Reading an antibody interface with Clostridium PqqD

A tyrosine, with its broad ring and polar tip, sits on a helix of the target, Clostridium coenzyme PQQ synthesis protein D (PqqD), near a glutamate and a neighbouring strand. The binder is an antibody Fv. Every structure and binding outcome here is computed, and none is measured.

Target sequence: MEFQNQQLVKWECNNWYIREDKLIQICTQDGGSVILNPVFSNIWVNINYEITLEELWNKVKDSVTWNQFENTIEELKLYNLIYIIDVEDEFNLIFG

Starting design: VH: QVQLVQSGAELKKPGSSVKVSCKASGYTSKSSAINWVKQAPGQGLEWIGRISKNFSMVHYNQDFKDKATLTVDKSTNTAYMELSSLRSEDTAVYYCARSEEFSFDDWGQGTLVTVSS VL: DIQMTQSPSTLSASVGDRVTITCKASENVEDYLSWYQQKPGKAPKLLIYGATNLHTGVPSRFSGSGSGTDFTLTISSLQPDDFATYYCGQSSRLRQTFGQGTKVEVK

A model of the two together, with the target as the first chain:
């Protein structure tokens, strides 16, 4: 994964909390749950609703490797827990 | 060649718990998700949950989030499902199944859990 | 969640017959649909994934079609080994769901 254009990472699911074991638990709209491991939990909380991919990487690069970061983004997107949109595309959706 | 070998049949009393194991061998590594599926006697298939690849996430069906706990022992490549507070309706064959892109490509042989008073 | 409804529940057929089983999803699942075969006392076996793709080692008499909400499993010429129960399953959502099954039995 390379940074092309400004891309925003957004939480798809905003219903989540920090467990007693410090892992993130996401409550999905169908009532199920997803529990993230420590690496995924760290990256998840740093999204803080929305963030550019580059800014997110800069926030976590001292605690996770690039491969861990890339895998996290790919898996979270695969399971529809986050979504990614180009800043230009979001502008077009709002102002047409 | 992927093989999933599950632990043997269990006879349990109501209120107890059971832990079913699923040992993967062959090609399977951290690159696949391990799923658990319930089949009650004479019934169809019901998905319980999954541990995703690289053990990054655990997903639970809403109907099982207070019943099942999914874990893995990375050193032995063995997945576990623990069922708590067993009741008669928990009597079923439980399967583990490997998935790559959400299809269940390889299945364990099943573990019969019988809950009787 | 997405409910999967199979038709028929039971189907009687003879060796050599063309057998068609349908699966209907309550919501659009695109092509994230799989078919499984299960014989008594055995684990299910994957036949078709992605609605139309034959899994490795599955005989070419099996085929899948459809997309969206309506899917079909076809056995072009039923063989003795094909008497079994068949399930569809969708994987387009986090929660995965299966059809109730279709039993194919000897006429």
């Amino acid at each position: 994964m390379e940074f092309q254009n400004q891309q925003l990472v957004k939480w798809e699911c905003n219903n989540w909390y920090i467990r007693e074991d410090k892992l993130i638990q996401i409550c999905t709209q169908d009532g199920g749950s997803v529990i993230l491991n420590p690496v995924f939990s760290n990256i998840w909380v740093n999204i803080n609703y929305e963030i550019t991919l580059e800014e997110l990487w800069n926030k976590v690069k001292d605690s996770v490797t690039w491969n861990q970061f890339e895998n996290t983004i790919e898996e979270l997107k695969l399971y529809n827990l986050i979504y990614i949109i180009d800043v230009e595309d979001e502008f077009n959706l709002i102002f047409g | 060649q992927v093989q999933l070998v599950q632990s043997g049949a269990e006879l349990k009393k109501p209120g107890s718990s059971v832990k079913v194991s699923c040992k993967a061998s062959g090609y399977t590594s951290k690159s696949s998700a391990i799923n658990w599926v319930k089949q009650a006697p004479g019934q169809g298939l019901e998905w319980i949950g999954r541990i995703s690849k690289n053990f990054s996430m655990v997903h639970y069906n809403q109907d099982f989030k207070d019943k099942a706990t999914l874990t893995v022992d990375k050193s032995t490549n063995t997945a576990y499902m623990e069922l708590s507070s067993l009741r008669s309706e928990d009597t079923a064959v439980y399967y583990c199944a490997r998935s790559e892109e959400f299809s269940f490509d390889d299945w364990g042989q099943g573990t019969l859990v019988t809950v009787s008073s | 969640d997405i409910q999967m409804t199979q038709s028929p529940s039971t189907l009687s057929a003879s060796v050599g017959d063309r057998v068609t089983i349908t699966c209907k999803a309550s919501e659009n699942v695109e092509d994230y649909l799989s078919w499984y075969q299960q014989k008594p006392g055995k684990a299910p076996k994957l036949l078709i994934y992605g609605a139309t793709n034959l899994h490795t080692g599955v005989p070419s008499r099996f085929s899948g079609s459809g997309s969206g909400t309506d899917f079909t499993l076809t056995i072009s010429s039923l063989q003795p080994d094909d008497f079994a129960t068949y399930y569809c399953g969708q994987s387009s959502r986090l929660r995965q769901t299966f059809g109730q099954g279709t039993k194919v039995e000897v006429k």

H: and L: mark the binder's heavy and light chains, numbered sequentially rather than by an antibody scheme; unprefixed residues belong to the target. Initially, CDR-H2 runs along the strand from Ser33 to Leu36 and reaches Glu75 and the tyrosine, Tyr79, while CDR-L3 meets Asp30. Each trial makes one or more swaps in the template, the best design so far.

Trial 1. Is H:Phe55Leu worth ordering: does it bind better or worse than the template?

Prediction: Worse. In CDR-H2, the phenylalanine only grazes Asn37, whereas leucine makes a backbone hydrogen bond to it. H:Met57 gains Leu76 and Leu81, and H:Lys53 leaves Glu75. These mostly added contacts do not explain the drop.

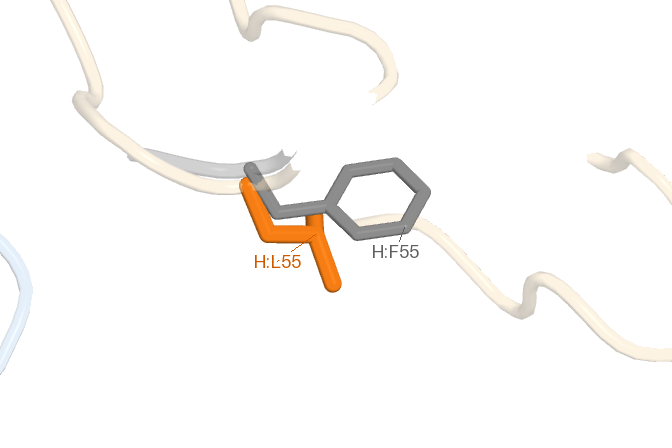
H:Phe55Leu, with the old side chain gray and the new one orange; target residues, blue in other close-ups, are too distant to be drawn. Here and below, any dashes link polar atoms that lie close in one sampled model; the text goes by what most predictions agree on, which may be fewer bonds.

Trial 2. Which binds more tightly, H:Arg50His/H:Lys53Ile or the template?

Prediction: The template, by far. In CDR-H2, the arginine brushes Tyr79 and the lysine lies against Glu75, but the variant cannot be placed reliably. Losing long, positive side chains near an acidic residue may be the cause, though neither swap can be singled out.

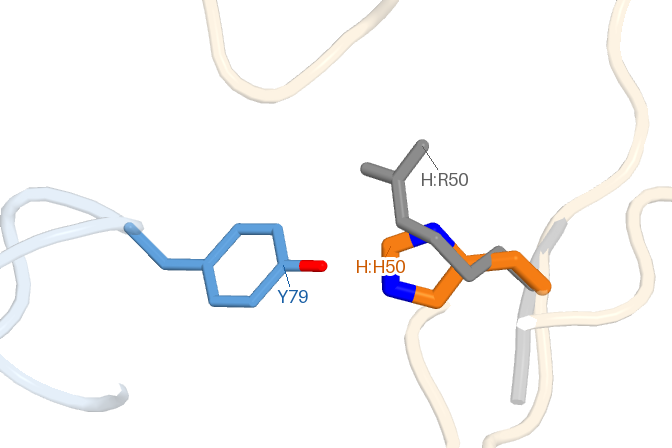
H:Arg50His near Tyr79, with the variant laid onto the earlier design's pose.

Trial 3. Is H:Met57Pro/H:His59Tyr an improvement on the template?

Prediction: No, a large step backward. The methionine spans Val34, Leu36, Phe40, Glu75 and Tyr79; proline no longer reaches the last two. The new tyrosine keeps histidine's contacts with Val34 and Tyr79 and hydrogen-bonds to Glu75, but H:Ser56 loses its bonds to Asn37 and Glu75. Proline, rigid and lacking a backbone NH, may distort this stretch of CDR-H2.

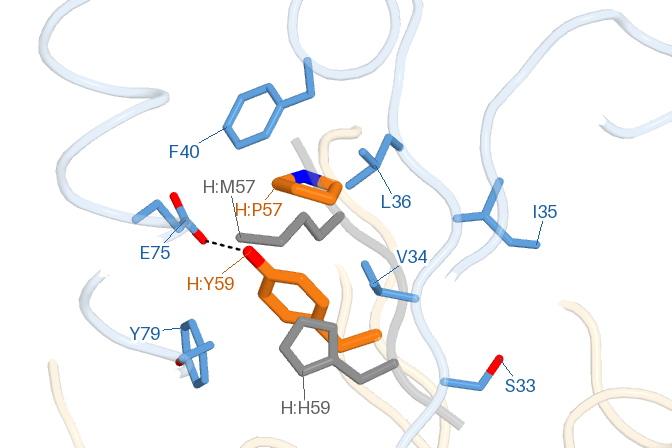
H:Met57Pro/H:His59Tyr amid Val34, Leu36, Phe40, Glu75 and Tyr79.

Trial 4. How should L:Leu94Thr rank against the template?

Prediction: Above it. This CDR-L3 leucine only skims Thr28 and Val34. Threonine settles against Thr28 and Gly32 and makes a backbone hydrogen bond to Asp30, perhaps because a compact, polar side chain suits this polar turn. The variant becomes the template.

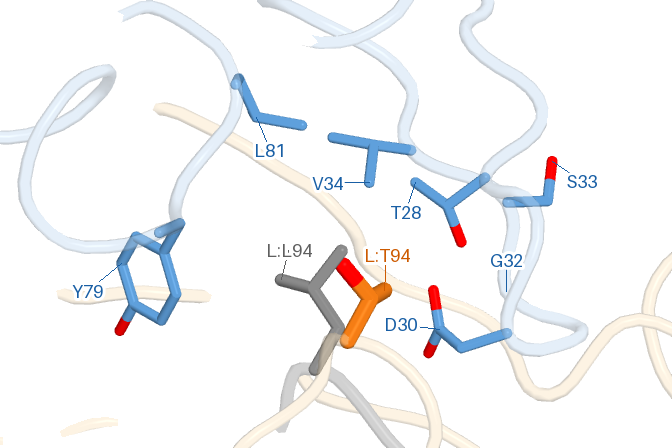
L:Leu94Thr beside Thr28, Asp30, Gly32 and Val34.

Trial 5. Would H:Met57Ile/L:Arg95His bind better or worse than the template?

Prediction: Much worse. Isoleucine keeps Leu36, Phe40 and Tyr79 but misses Val34 and Glu75. In CDR-L3, the arginine rests on Asp30 and Gly31, with a backbone hydrogen bond to Asp30; histidine hardly reaches either. Both replacements are shorter, and either could weaken the fit.

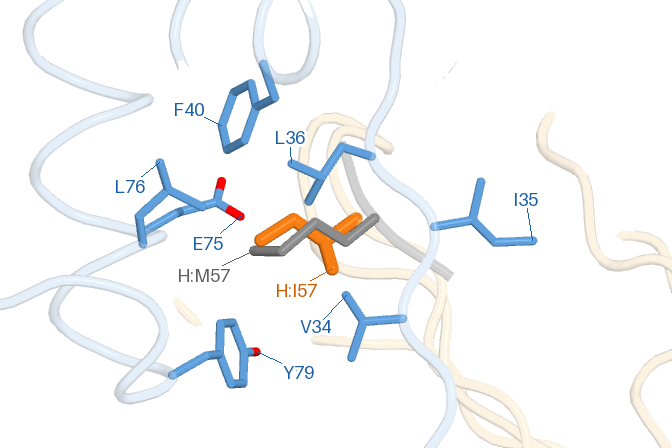
H:Met57Ile among Val34, Leu36, Phe40, Glu75 and Tyr79.

Trial 6. Between H:Ser56Thr and the template, which is the tighter binder?

Prediction: Neither; they look equivalent. Threonine preserves serine's backbone pairing with Asn37, contact with Phe40 and hydrogen bond to Glu75. It also leans on Glu75, while H:Lys53 lets go of it. The extra methyl seems merely tolerated, and the template stays.

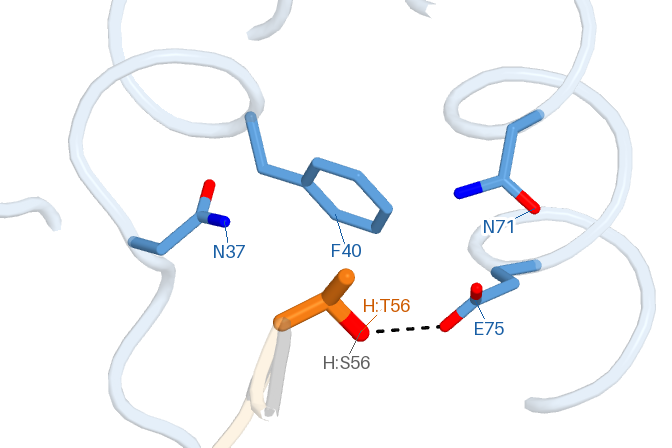
H:Ser56Thr beside Asn37, Phe40 and Glu75.

Trial 7. Does H:Phe102Leu/L:Arg93Gly improve on the template?

Prediction: Yes. In CDR-H3, leucine covers Leu78 and Tyr79 as phenylalanine does. In CDR-L3, glycine largely gives up arginine's contact with Asp30, but L:Ser92 gains a backbone hydrogen bond to Asn80, L:Thr94 reaches Val34 and H:Arg50 settles on Tyr79. Less bulk may let the loops seat more closely, though the credit cannot be divided. Both swaps enter the template.

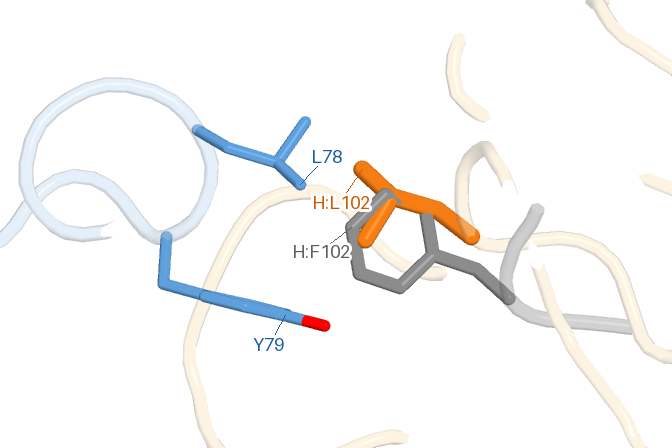
H:Phe102Leu against Leu78 and Tyr79.

Trial 8. Where does H:Phe55Leu/L:Thr94Leu stand relative to the template?

Prediction: Far below it. Leucine at H:55 again bonds to Asn37 through its backbone. Leucine at L:94 keeps Thr28, Gly32 and the Asp30 bond, so these do not require threonine, but it loses Val34. H:Ser52 and H:Lys53 also leave Glu75. Each leucine fares worse in an earlier single comparison, so both may contribute.

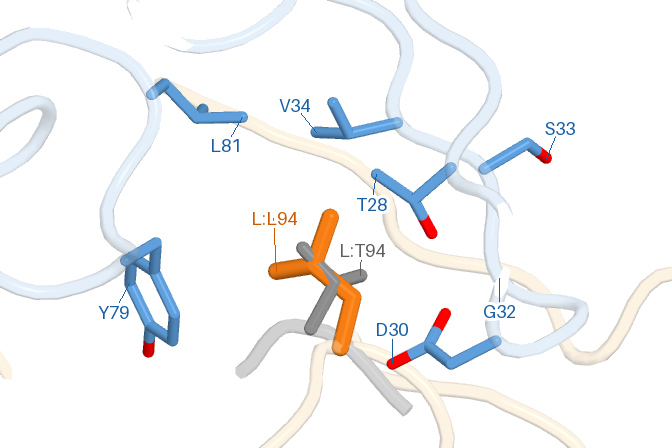
L:Thr94Leu near Thr28, Asp30, Gly32 and Val34.

Trial 9. If H:Arg50Tyr/H:Ser52Ile is ordered, should binding rise or fall?

Prediction: It falls sharply. Tyrosine, like arginine, lies against Tyr79, and isoleucine trades serine's hydrogen bond to Glu75 for contact with the same ring. H:His59 loses Tyr79, and framework H:Gln62 loses its backbone pairing with Gly31. Crowding around Tyr79, or the missing positive charge, could be responsible.

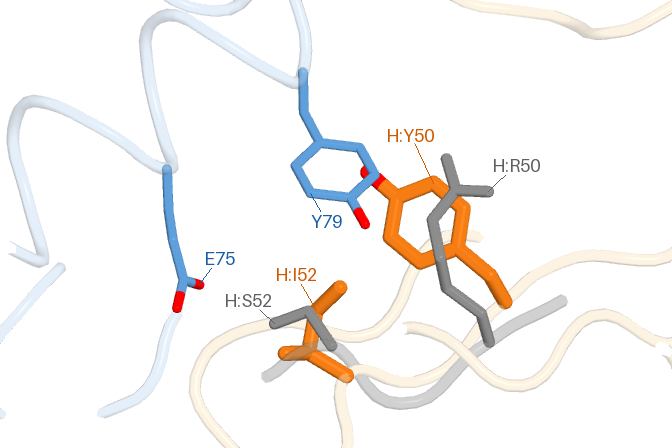
H:Arg50Tyr/H:Ser52Ile beside Glu75 and Tyr79.

Trial 10. Compare H:Lys53Tyr with the template: which holds the target more tightly?

Prediction: The template. Lysine lies against Glu75, whereas tyrosine finds no lasting contact. The hydrogen bond to Glu75 passes from H:Ser52 to H:Asn54, and L:Thr94 loses Val34. A flexible, positive side chain probably suits this acidic neighbour better than a neutral ring.

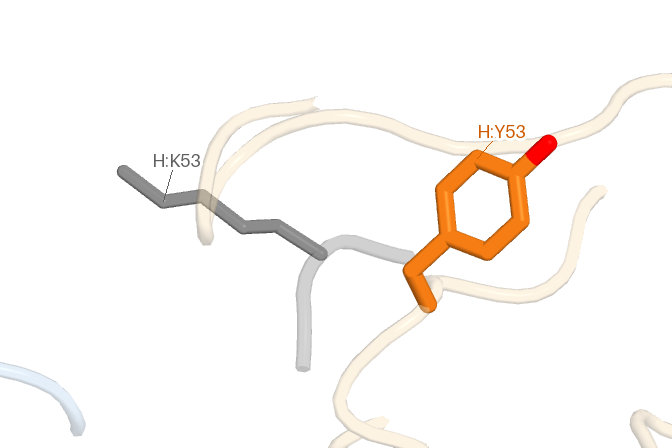
H:Lys53Tyr, with the old binder laid onto the new pose and no target residue near enough to be drawn.

Trial 11. Is H:Asn54Thr/H:Met57Trp a step forward from the template?

Prediction: No, a long step back. Position H:54 is only a slight contact with either residue. Tryptophan retains Leu36, Phe40 and Tyr79 and hydrogen-bonds to Glu75, but loses Val34, while H:Ser52, H:Lys53 and H:Ser56 all lose their hold on Glu75. The rigid ring may fit less well than pliable methionine, although it is not tested alone.

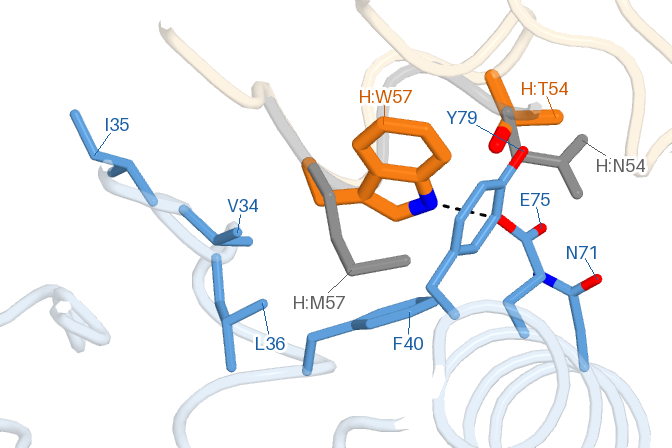
H:Asn54Thr/H:Met57Trp with Val34, Leu36, Phe40, Asn71, Glu75 and Tyr79.

Trial 12. How does H:Ser52Tyr/L:Arg95Ser rank against the template?

Prediction: Far below it. The template's serine bonds to Glu75 and its arginine covers Asp30 and Gly31, but the variant has no trustworthy placement. Added bulk at H:52 or lost reach at L:95 might each unsettle it.

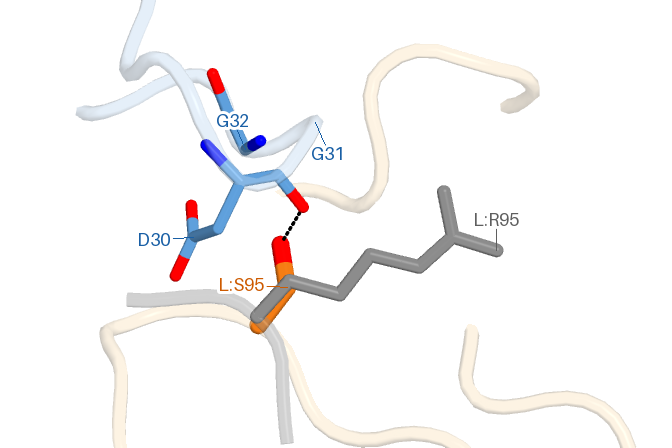
L:Arg95Ser by Asp30, Gly31 and Gly32.

Trial 13. Should H:Ser56Arg/H:Leu102Tyr bind better or worse than the template?

Prediction: Far worse. Arginine keeps Asn37 and Phe40 and replaces serine's hydrogen bond to Glu75 with a salt bridge. Tyrosine, however, loses leucine's steady contact with Leu78 and Tyr79; H:Arg50 leaves Tyr79, and L:Ser92 leaves Asn80. The salt bridge apparently cannot offset these losses, whichever swap causes them.

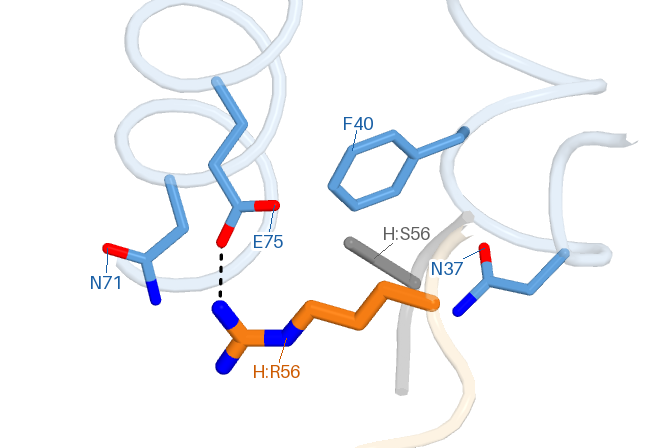
H:Ser56Arg beside Asn37, Phe40 and Glu75.

Trial 14. Which binds more tightly, the template or H:Ser52Thr/H:Ser56Gly?

Prediction: The variant. Both serine hydrogen bonds to Glu75 disappear. Threonine instead touches Tyr79, and glycine gives up Phe40 but keeps the backbone pairing with Asn37. H:Phe55 gains a backbone bond to Asn37, H:Met57 reaches Leu81 and framework H:Lys65 meets Ser33, though L:Thr94 loses some packing. Together the swaps may let CDR-H2 lie more snugly, and both join the template.

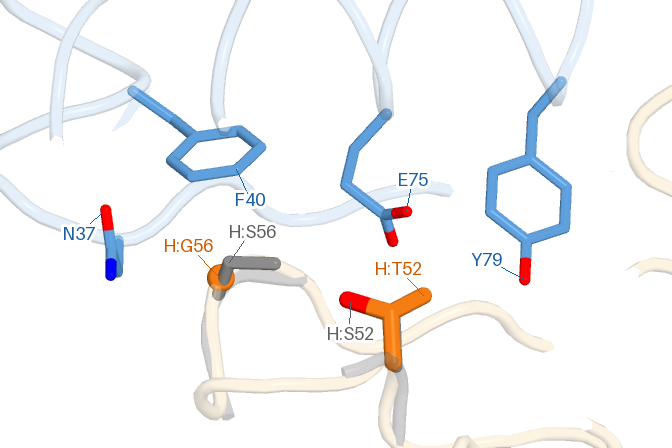
H:Ser52Thr/H:Ser56Gly near Asn37, Phe40, Glu75 and Tyr79.

Trial 15. Does H:Arg50Asn count as an improvement on the template?

Prediction: No, it is a large setback. Arginine lies against Tyr79, which asparagine scarcely reaches. L:Thr94 loses its hydrogen bond to the Tyr79 backbone, and a new bond from H:Thr52 to Glu75 does not compensate. With histidine and tyrosine also faring badly in pairs, this lone swap suggests that arginine's length and charge matter.

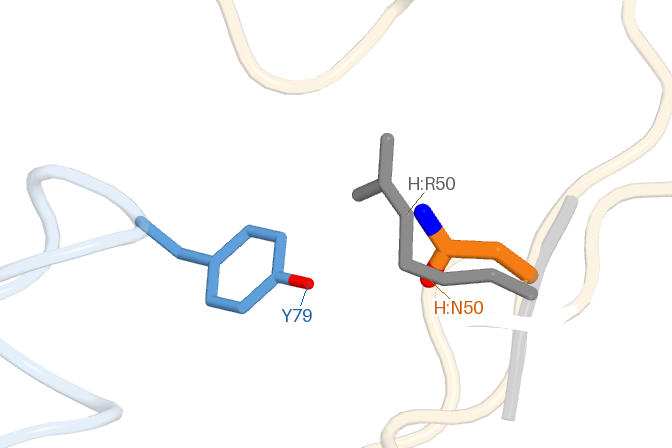
H:Arg50Asn next to Tyr79.

Trial 16. What rank does H:Lys53Trp/L:Thr94Asn take against the template?

Prediction: Far below it. Asparagine keeps threonine's bonds to Asp30 and the Tyr79 backbone, adding Thr28 and Val34. Tryptophan loses lysine's contact with Glu75 and finds no stable partner. H:Phe55 gains Phe40, Asn71 and Glu75, but H:Gly56 unpairs from Asn37 and H:Thr52 leaves Tyr79. Given trial 10, the ring at H:53 is the likelier cause.

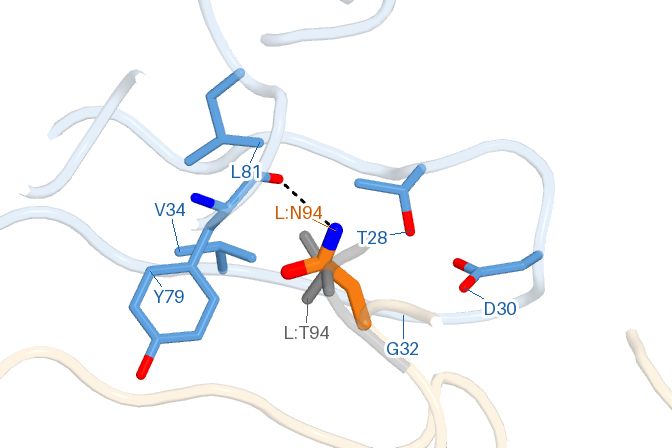
L:Thr94Asn among Thr28, Asp30, Val34 and Tyr79.

Trial 17. Would an order of H:Leu102Ile/L:Arg95Leu bring better or worse binding than the template?

Prediction: Worse. Leucine at L:95 preserves arginine's contacts with Asp30 and Gly31, though not its charge. Isoleucine, branched nearer the backbone, fails to stay on Leu78 and Tyr79, and L:Ser92 loses Asn80. Either the altered shape or the lost charge could account for the decline.

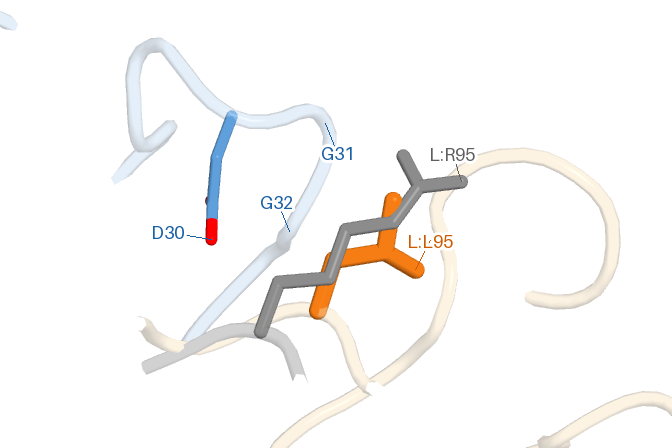
L:Arg95Leu beside Asp30, Gly31 and Gly32.

The best design is the template from trial 14, carrying H:Ser52Thr/H:Ser56Gly/H:Phe102Leu/L:Arg93Gly/L:Leu94Thr. It is predicted to bind far better than the start, and its interface is modelled with confidence.

Final design: VH: QVQLVQSGAELKKPGSSVKVSCKASGYTSKSSAINWVKQAPGQGLEWIGRITKNFGMVHYNQDFKDKATLTVDKSTNTAYMELSSLRSEDTAVYYCARSEELSFDDWGQGTLVTVSS VL: DIQMTQSPSTLSASVGDRVTITCKASENVEDYLSWYQQKPGKAPKLLIYGATNLHTGVPSRFSGSGSGTDFTLTISSLQPDDFATYYCGQSSGTRQTFGQGTKVEVK

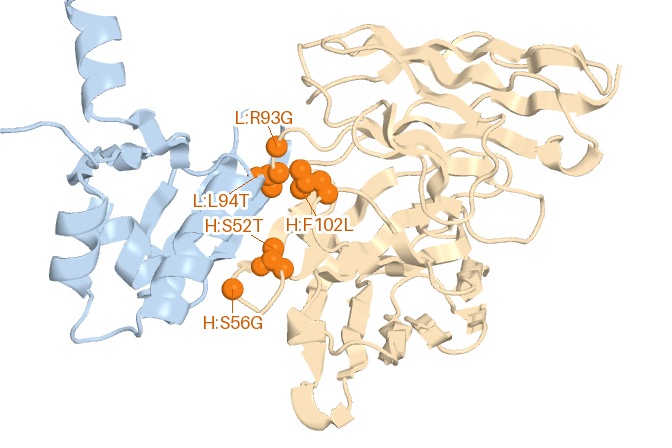
The whole final complex, with the target pale blue, the binder pale orange and the side chains that differ from the start as orange spheres.

What does this target want from a binder? The predictions favor surrounding Tyr79 with long, positive H:Arg50, compact H:Thr52, H:His59 and hydrophobic H:Leu102, which also covers Leu78. They favor flexible H:Met57 in the hydrophobic patch of Val34, Leu36, Phe40 and Leu81, and positive H:Lys53 beside Glu75. Backbone pairing joins H:Gly56, H:Val58, H:Tyr60 and H:Gln62 to Asn37, Ile35, Ser33 and Gly31, respectively. Near Asp30 and Asn80, the preference is for small L:Gly93, polar L:Thr94 and long L:Arg95.

The predictions disfavor asparagine at H:50, aromatic rings at H:53, and leucine at H:55 or L:94. On the weaker evidence of paired swaps, they also disfavor replacing H:Met57 or L:Arg95, bulk at H:52, and tyrosine or isoleucine at H:102. Close packing around Tyr79 and intact backbone pairing appear to count for more than added polar bonds to Glu75.